# Nanobody designs against the accessory Sec system protein Asp3

Target, Asp3 from Lachnospiraceae (possibly a single domain): MTGEKWTIYWNEYSSDTYLYGSEIWYHGKTDVEFQNMLMPPGTVIKQWHSKTNYQAQRIEPALPMIDGESEYRVTVAIDCQEGEAWMVRLLFFDKYDVEAGSVIIREGVSVFQCPLKTYSYRMQLINGGMTRFHFHSIVIEEIEYEPEVEEETKRRWWKRKSGKKKASGKLDDKKSEKGMNPGKKDCK

Starting nanobody, numbered sequentially along the chain: QVQLVESGGGSVQAGGSLRLSCAASGSISSLGIIGWYRQAPGKQRELVAAIYGTDTPTYADFVKGRFTISRDNAKNTVYLQMNSLKPEDTAVYYCKAQPIRRVGRPPSPDYWGQGTQVTVSS

Backbone model:
Amino acid sequence: MTGEKWTIYWNEYSSDTYLYGSEIWYHGKTDVEFQNMLMPPGTVIKQWHSKTNYQAQRIEPALPMIDGESEYRVTVAIDCQEGEAWMVRLLFFDKYDVEAGSVIIREGVSVFQCPLKTYSYRMQLINGGMTRFHFHSIVIEEIEYEPEVEEETKRRWWKRKSGKKKASGKLDDKKSEKGMNPGKKDCK
Amino acid sequence: QVQLVESGGGSVQAGGSLRLSCAASGSISSLGIIGWYRQAPGKQRELVAAIYGTDTPTYADFVKGRFTISRDNAKNTVYLQMNSLKPEDTAVYYCKAQPIRRVGRPPSPDYWGQGTQVTVSS
């Protein structure tokens, strides 16, 4: 089981930020207040990169390296007004800078699988109707693949829909969690 | 399907304390964000505090260190400890849970409790 976790902050020095008509207050590493009353929905407010041309730009990458086919939990900590929305888009590229996939995150905690051929990626905070918000962090955490949950979801969809897509397996632990391994304490 | 039940509301004098509880039916480990919101008469509902799946808390600006959100996974319960209460804290307090989403799957809806009244007298 991996458990690597990376916390991504606003970092005023390392990434593209939409500045036209924007007011930004840096209350601390974990609290950046952003306001723009004229920003259209769909605007990329800020972008982070997993790869930079350090020789030319002297900027270190803001995003961790992640592995193709591994699963990651993304926790987005942004405070905005009720009814306002944001999106976080991940764009994945192969070693030839050809798009290998993309992911749109609309909820505070989401799980995605990194595309197989991923060599680099960008993370974009996209305006969905906010005018003022507080950005705290985005946490990327590598998680253990949970086949039992995925299999149950596939079976439900299969049973409900004409079976056009997408069981069973062993589980992890107790008190909380589990599997059917010899020598494992968790029974059930 | 998760049901949320708030408790611990009531009346208190200014400067007093209350502890709100949000008990969840079912496993809280499948819930990504659990937060407290409040709505005073004539106002829109506003975030008070939230605790994210990594146990990171966030707080609205008006909290200013007076409230603390915490989670007990063994009891499937989230707490809001409210200290130094002011009359402007008078509101109905709601617990909200956002499930963990899997990209590419149909999302589950958010869950709301029924609310608990907090009244702070001058």

Every structure and binding outcome described here is a computational prediction, not a measurement.

## 1. G32E

Binder Gly32, in CDR1, grazes target Val109. G32E is annotated as affinity-reducing in the prediction. No reliable pose emerges, perhaps because a charged side chain fits poorly beside a hydrophobic residue. The starting design remains the current lead.

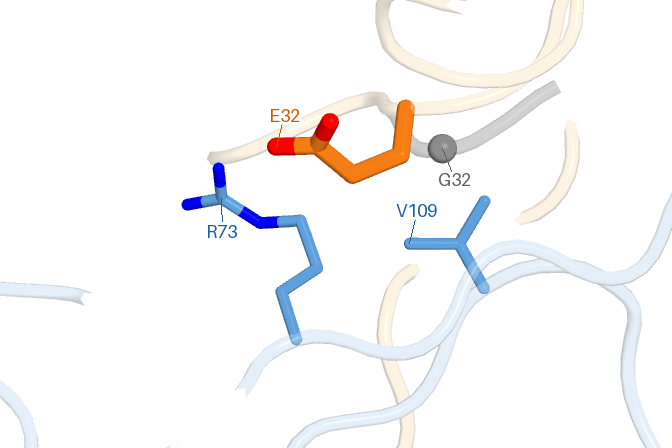
G32E overlaid on the earlier pose near target Arg73 and Val109, with the old residue gray, the new one orange and the target blue. Only one of the repeated predictions is pictured each time, with dashes for its possible hydrogen bonds; the text counts only contacts that most of the models share.

## 2. Y52H, R102N and P106Y

Binder Tyr52, in CDR2, rests on target Thr75, Val76 and Ala77. In CDR3, Arg102 forms a salt bridge with target Glu71 and contacts Val111, while Pro106 has no stable partner. The combination is flagged for a possible loss of predicted affinity. Its placement is uncertain, and the effects of the substitutions cannot be separated.

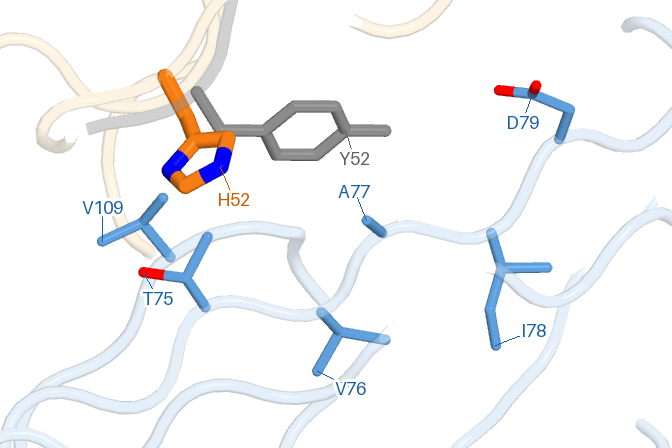
Y52H overlaid on the earlier pose, with target Thr75 to Asp79 and Val109.

## 3. P107S

Binder Pro107, in CDR3, makes no lasting target contact. If tested, P107S is expected to come out about level with the current lead. The pose shifts, but serine also finds no partner, suggesting that this position contributes little. Proline is retained.

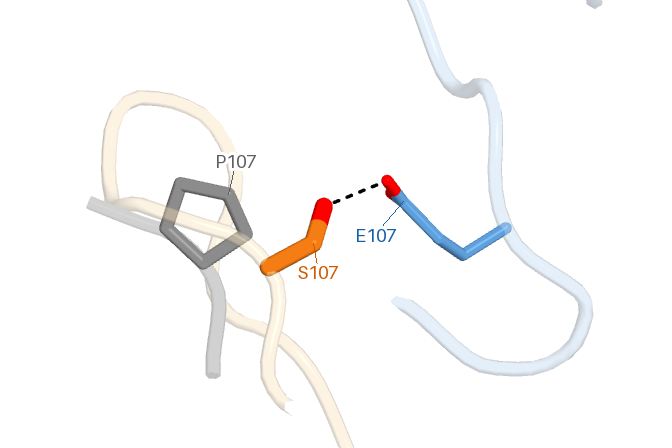
P107S beside target Glu107.

## 4. Y52H

This design alters only binder Tyr52, which lies against the target strand at Thr75 to Ala77. The predicted annotation for Y52H is affinity-reducing. The complex is not confidently modelled, and the smaller, more polar ring probably covers the strand less well. This substitution alone could account for design 2.

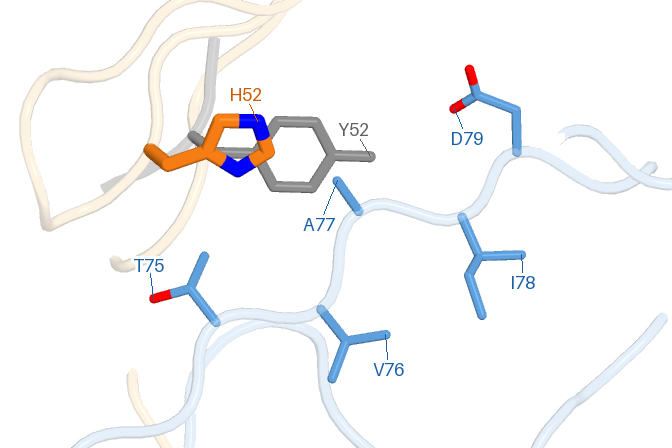
Y52H with target Thr75 to Asp79.

## 5. P99A

Binder Pro99, in CDR3, only brushes target Val109. The prediction flags P99A for a possible affinity loss. No dependable pose results. So marginal a contact hardly explains this, although proline may help hold the loop in shape.

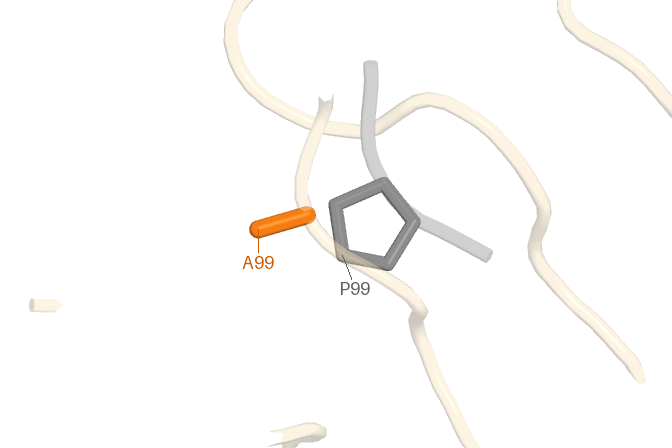
P99A, with no target residue near enough to be drawn.

## 6. Y52G

Y52G removes the binder ring that covers target Thr75, Val76 and Ala77. It is predicted to fall behind the current lead. As with histidine, the binder has no clear placement, supporting the inference that this strand needs a large packing surface.

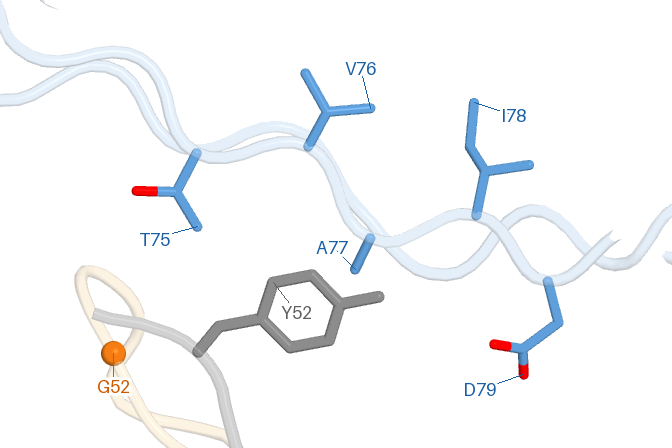
Y52G with target Thr75 to Asp79.

## 7. R101V

Binder Arg101, in CDR3, contacts target Ser110, forms a salt bridge with Glu107, and hydrogen-bonds backbone to backbone with Val109 and Val111. R101V is annotated as reducing computed affinity. No trustworthy pose is found. A branched, nonpolar side chain may suit the polar surroundings of Glu107 and Ser110 poorly.

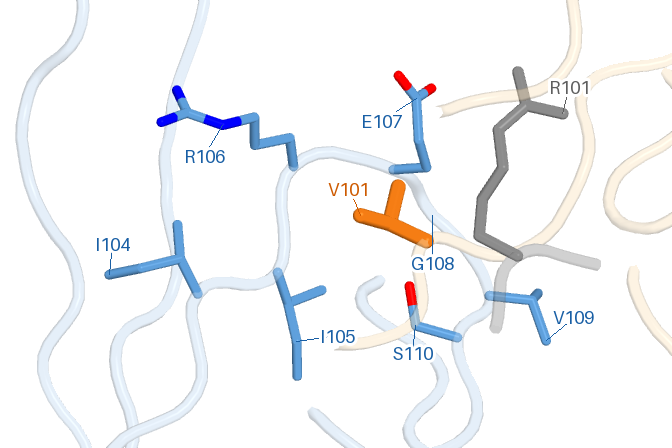
R101V overlaid on the earlier pose, with target Ile104 to Ser110.

## 8. T54Y, R102K and P106M

Binder Thr54, in CDR2, lightly touches target Lys5, Thr75, Val139 and Glu141. Arg102 pairs with target Glu71 and lies against Val111, and Pro106 has no steady partner. The set is flagged for a possible drop in predicted affinity. The pose is unresolved even though lysine preserves the charge at 102, and no single substitution can be blamed.

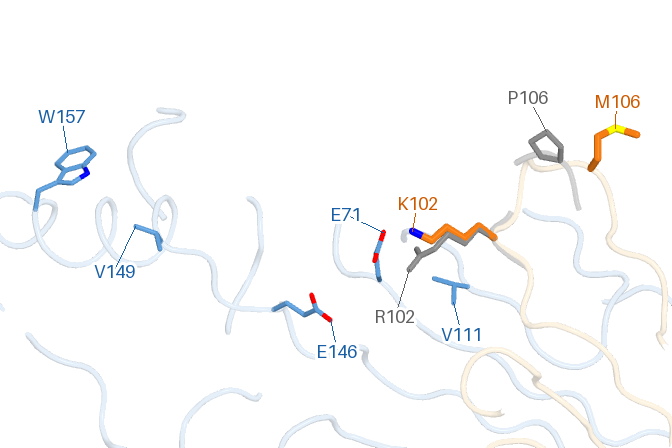
R102K and P106M with target Glu71, Val111, Glu146, Val149 and Trp157.

## 9. G104A

Binder Gly104, in CDR3, has no persistent contact with the target. If tested, G104A is expected to trail the current lead. The model gives no confident placement. Contacts offer no explanation, but the loop may need a backbone conformation that glycine adopts more easily.

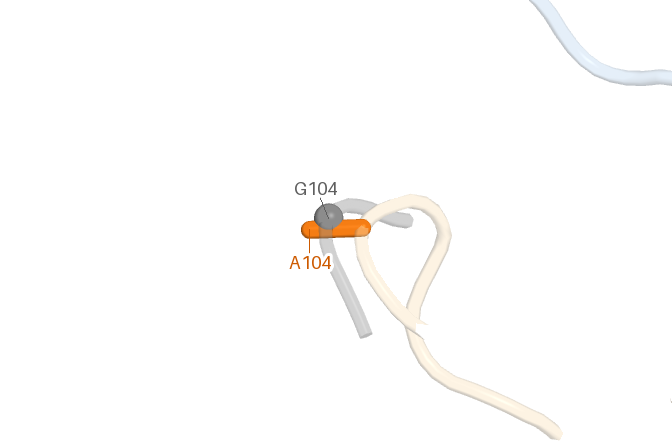
G104A, with no target residue within drawing range.

## 10. I100W

Binder Ile100, in CDR3, sits against target Val109. The computed annotation for I100W is affinity-reducing. No convincing pose forms, possibly because the bulky indole obstructs the neighboring backbone pairing.

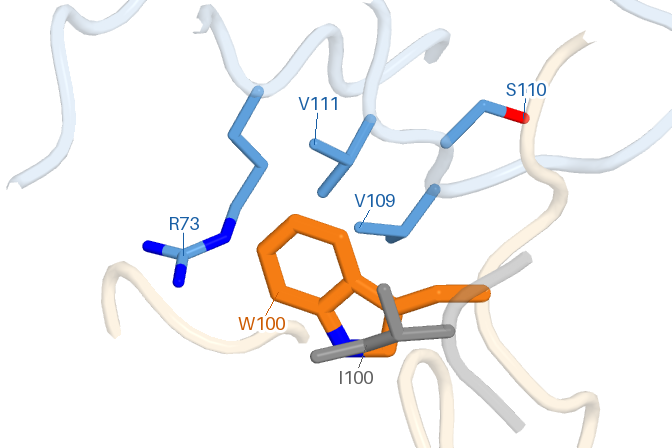
I100W overlaid on the earlier pose, with target Arg73 and Val109 to Val111.

## 11. L31F, T56I and R101S

Binder Leu31 (CDR1) and Thr56 (CDR2) lack steady contacts, whereas Arg101 engages target Glu107 and Ser110 and the backbone of Val109 and Val111. The trio is flagged for a large gain in predicted affinity and becomes the current lead.

Phe31 and Ile56 remain without stable partners. Ser101 gives up the salt bridge and the Ser110 contact, but still touches Glu107 and keeps the backbone bonds. The pose shifts, and binder Asp55 gains a salt bridge with target Lys5. No substitution can be credited individually, but Arg101 is evidently dispensable in this background.

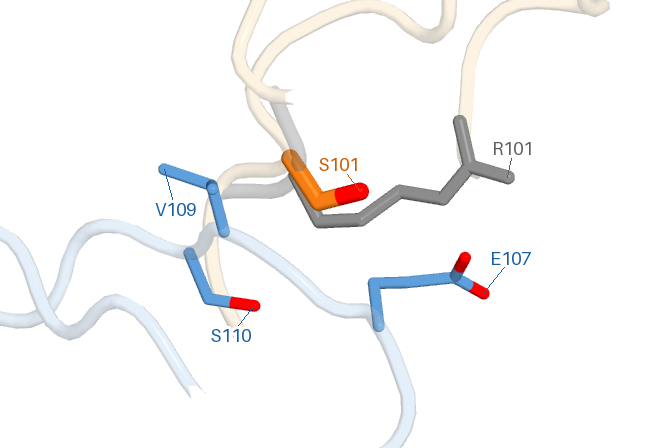
R101S with target Glu107, Val109 and Ser110.

## 12. T58V

Binder Thr58, in CDR2, leans on target Asp79 and His136. T58V is predicted to come out far ahead and takes over as the current lead. Valine keeps both contacts as the pose shifts, while binder Tyr52 leaves target Thr75. Replacing a hydroxyl with a methyl may make burial less costly, though the contacts alone do not explain so large a gain.

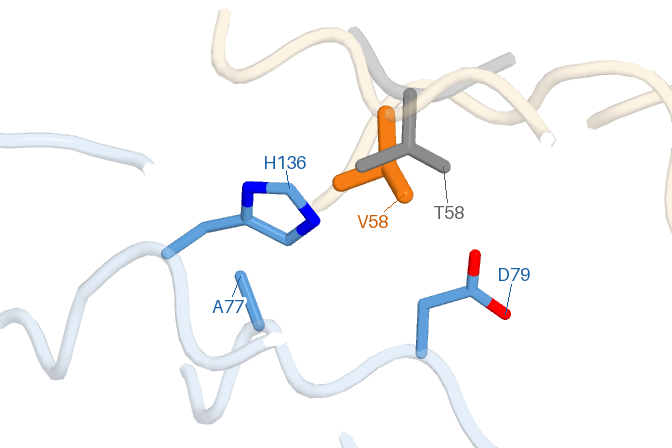
T58V with target Ala77, Asp79 and His136.

## 13. I33R, P99M and R102L

Binder Ile33, in CDR1, rests on target Gly108, Pro99 skims Val109, and Arg102 pairs with Glu71. The predicted annotation for this design is strongly affinity-reducing. No reliable pose remains. Charge at a close packing site, a looser CDR3 and the missing salt bridge could each contribute.

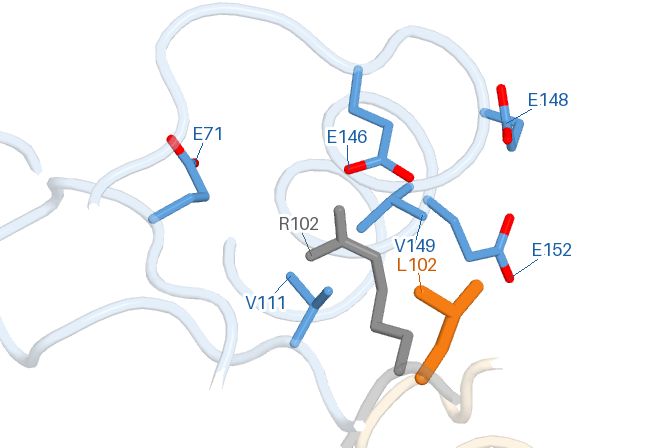
R102L with target Glu71, Val111, Glu146, Glu148, Val149 and Glu152.

## 14. V103P

Binder Val103, in CDR3, nestles against the target's Val103 and Phe112 and shares a backbone hydrogen bond with Val111. V103P is flagged for a large loss of predicted affinity.

Proline touches target Val103 and Ser110, but loses Phe112 and the hydrogen bond. In the shifted pose, binder Ile56 reaches target Thr75 and Ile100 reaches Ser110, while Val58 leaves Asp79. Proline has no amide hydrogen to donate, which probably breaks the strand pairing.

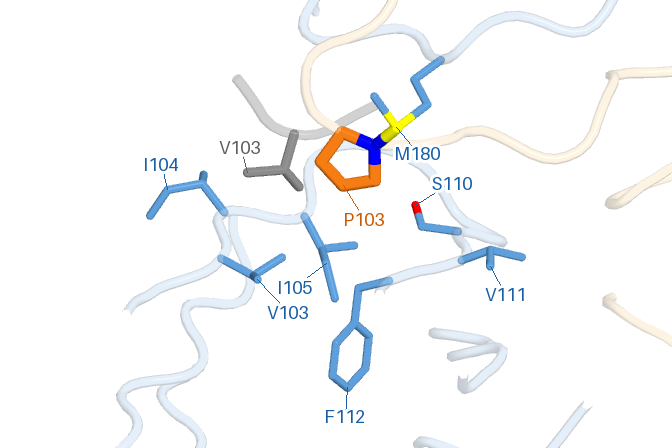
V103P with target Val103 to Ile105, Ser110 to Phe112 and Met180.

## 15. I33V

Binder Ile33 lies against Gly108 in a target loop. If tested, I33V is expected to come out ahead, and it becomes the current lead. Valine keeps the contact, and the pose shifts so that binder Gln98 meets target Glu107 and hydrogen-bonds to the Gly108 backbone. The shorter side chain may allow a closer approach, although binder Asp110 now also nears the like-charged Glu107.

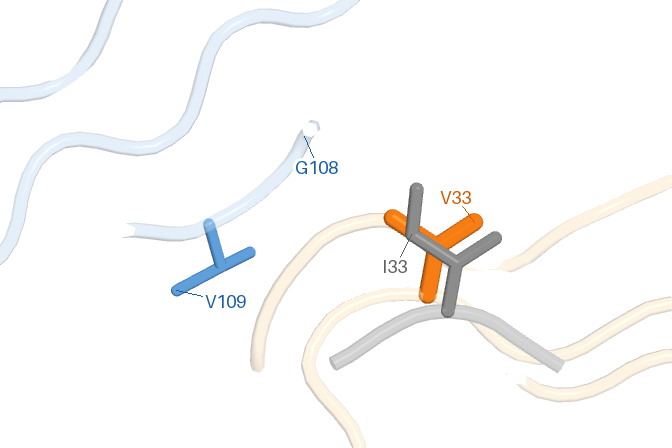
I33V with target Gly108 and Val109.

## 16. S101Q

Binder Ser101 touches target Glu107 and pairs with the backbone of Val109 and Val111. S101Q is annotated as roughly affinity-neutral in the prediction. Glutamine preserves these interactions and adds a contact with target Ser110. The backbone bonds therefore seem to matter more than the length of a polar side chain. Serine is retained.

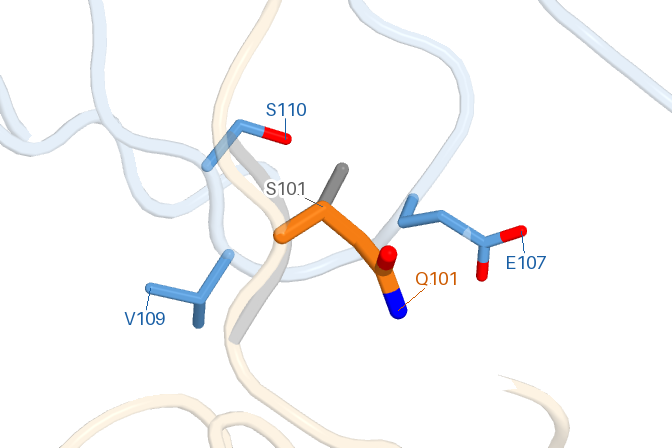
S101Q with target Glu107, Val109 and Ser110.

## 17. V33F

Binder Val33 abuts target Gly108. V33F is flagged for a steep loss of predicted affinity. The pose shifts and phenylalanine holds no steady contact, suggesting that the ring is too large for this spot.

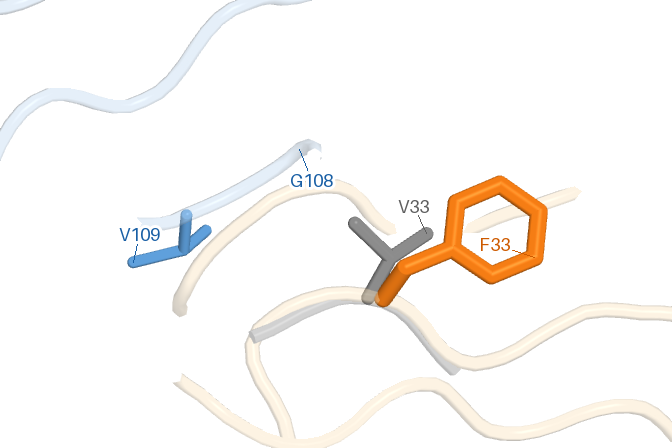
V33F with target Gly108 and Val109.

## Final design and what the predictions favor

Design 15 is the best overall, carrying L31F, I33V, T56I, T58V and R101S. Its interface is confidently modelled, and it is predicted to bind far better than the starting nanobody.

Final sequence: QVQLVESGGGSVQAGGSLRLSCAASGSISSFGVIGWYRQAPGKQRELVAAIYGTDIPVYADFVKGRFTISRDNAKNTVYLQMNSLKPEDTAVYYCKAQPISRVGRPPSPDYWGQGTQVTVSS

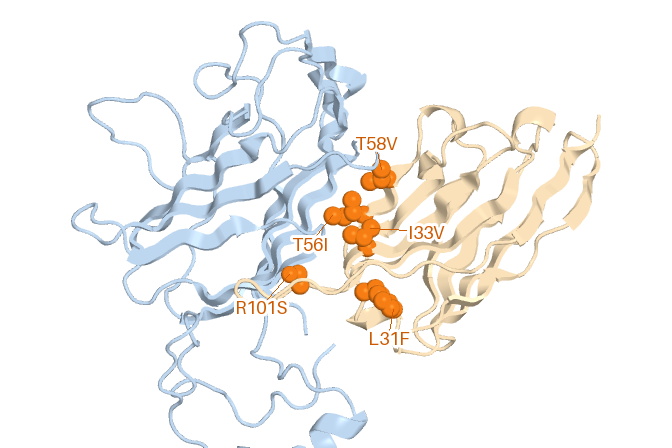
The final complex, with the target pale blue, the binder pale orange and side chains that differ from the start as orange spheres.

The predictions favor a CDR3 that pairs with the target strand at Val109 to Val111 through the backbone of binder residues 101 and 103. Position 101 accepts serine, glutamine or arginine, all polar. Medium aliphatic side chains suit the flanks, with Ile100 on target Val109 and Val103 on target Val103 and Phe112. Binder Arg102 and Arg105 meet target Glu71 and Glu148, although neither is varied alone.

In CDR2, the models favor Tyr52 over target Val76 and Ala77, where it also hydrogen-bonds to the Ile78 backbone, and nonpolar Val58 against His136. Binder Asp55 complements target Lys5. At target Gly108, the small aliphatic Val33 does best, with binder Gln98 hydrogen-bonding alongside.

The predictions disfavor proline at binder position 103, valine at 101, bulky rings at 33 or 100, glutamate at 32, and histidine or glycine at 52. They also favor keeping Pro99 and Gly104, which may shape CDR3 despite having little contact with the target.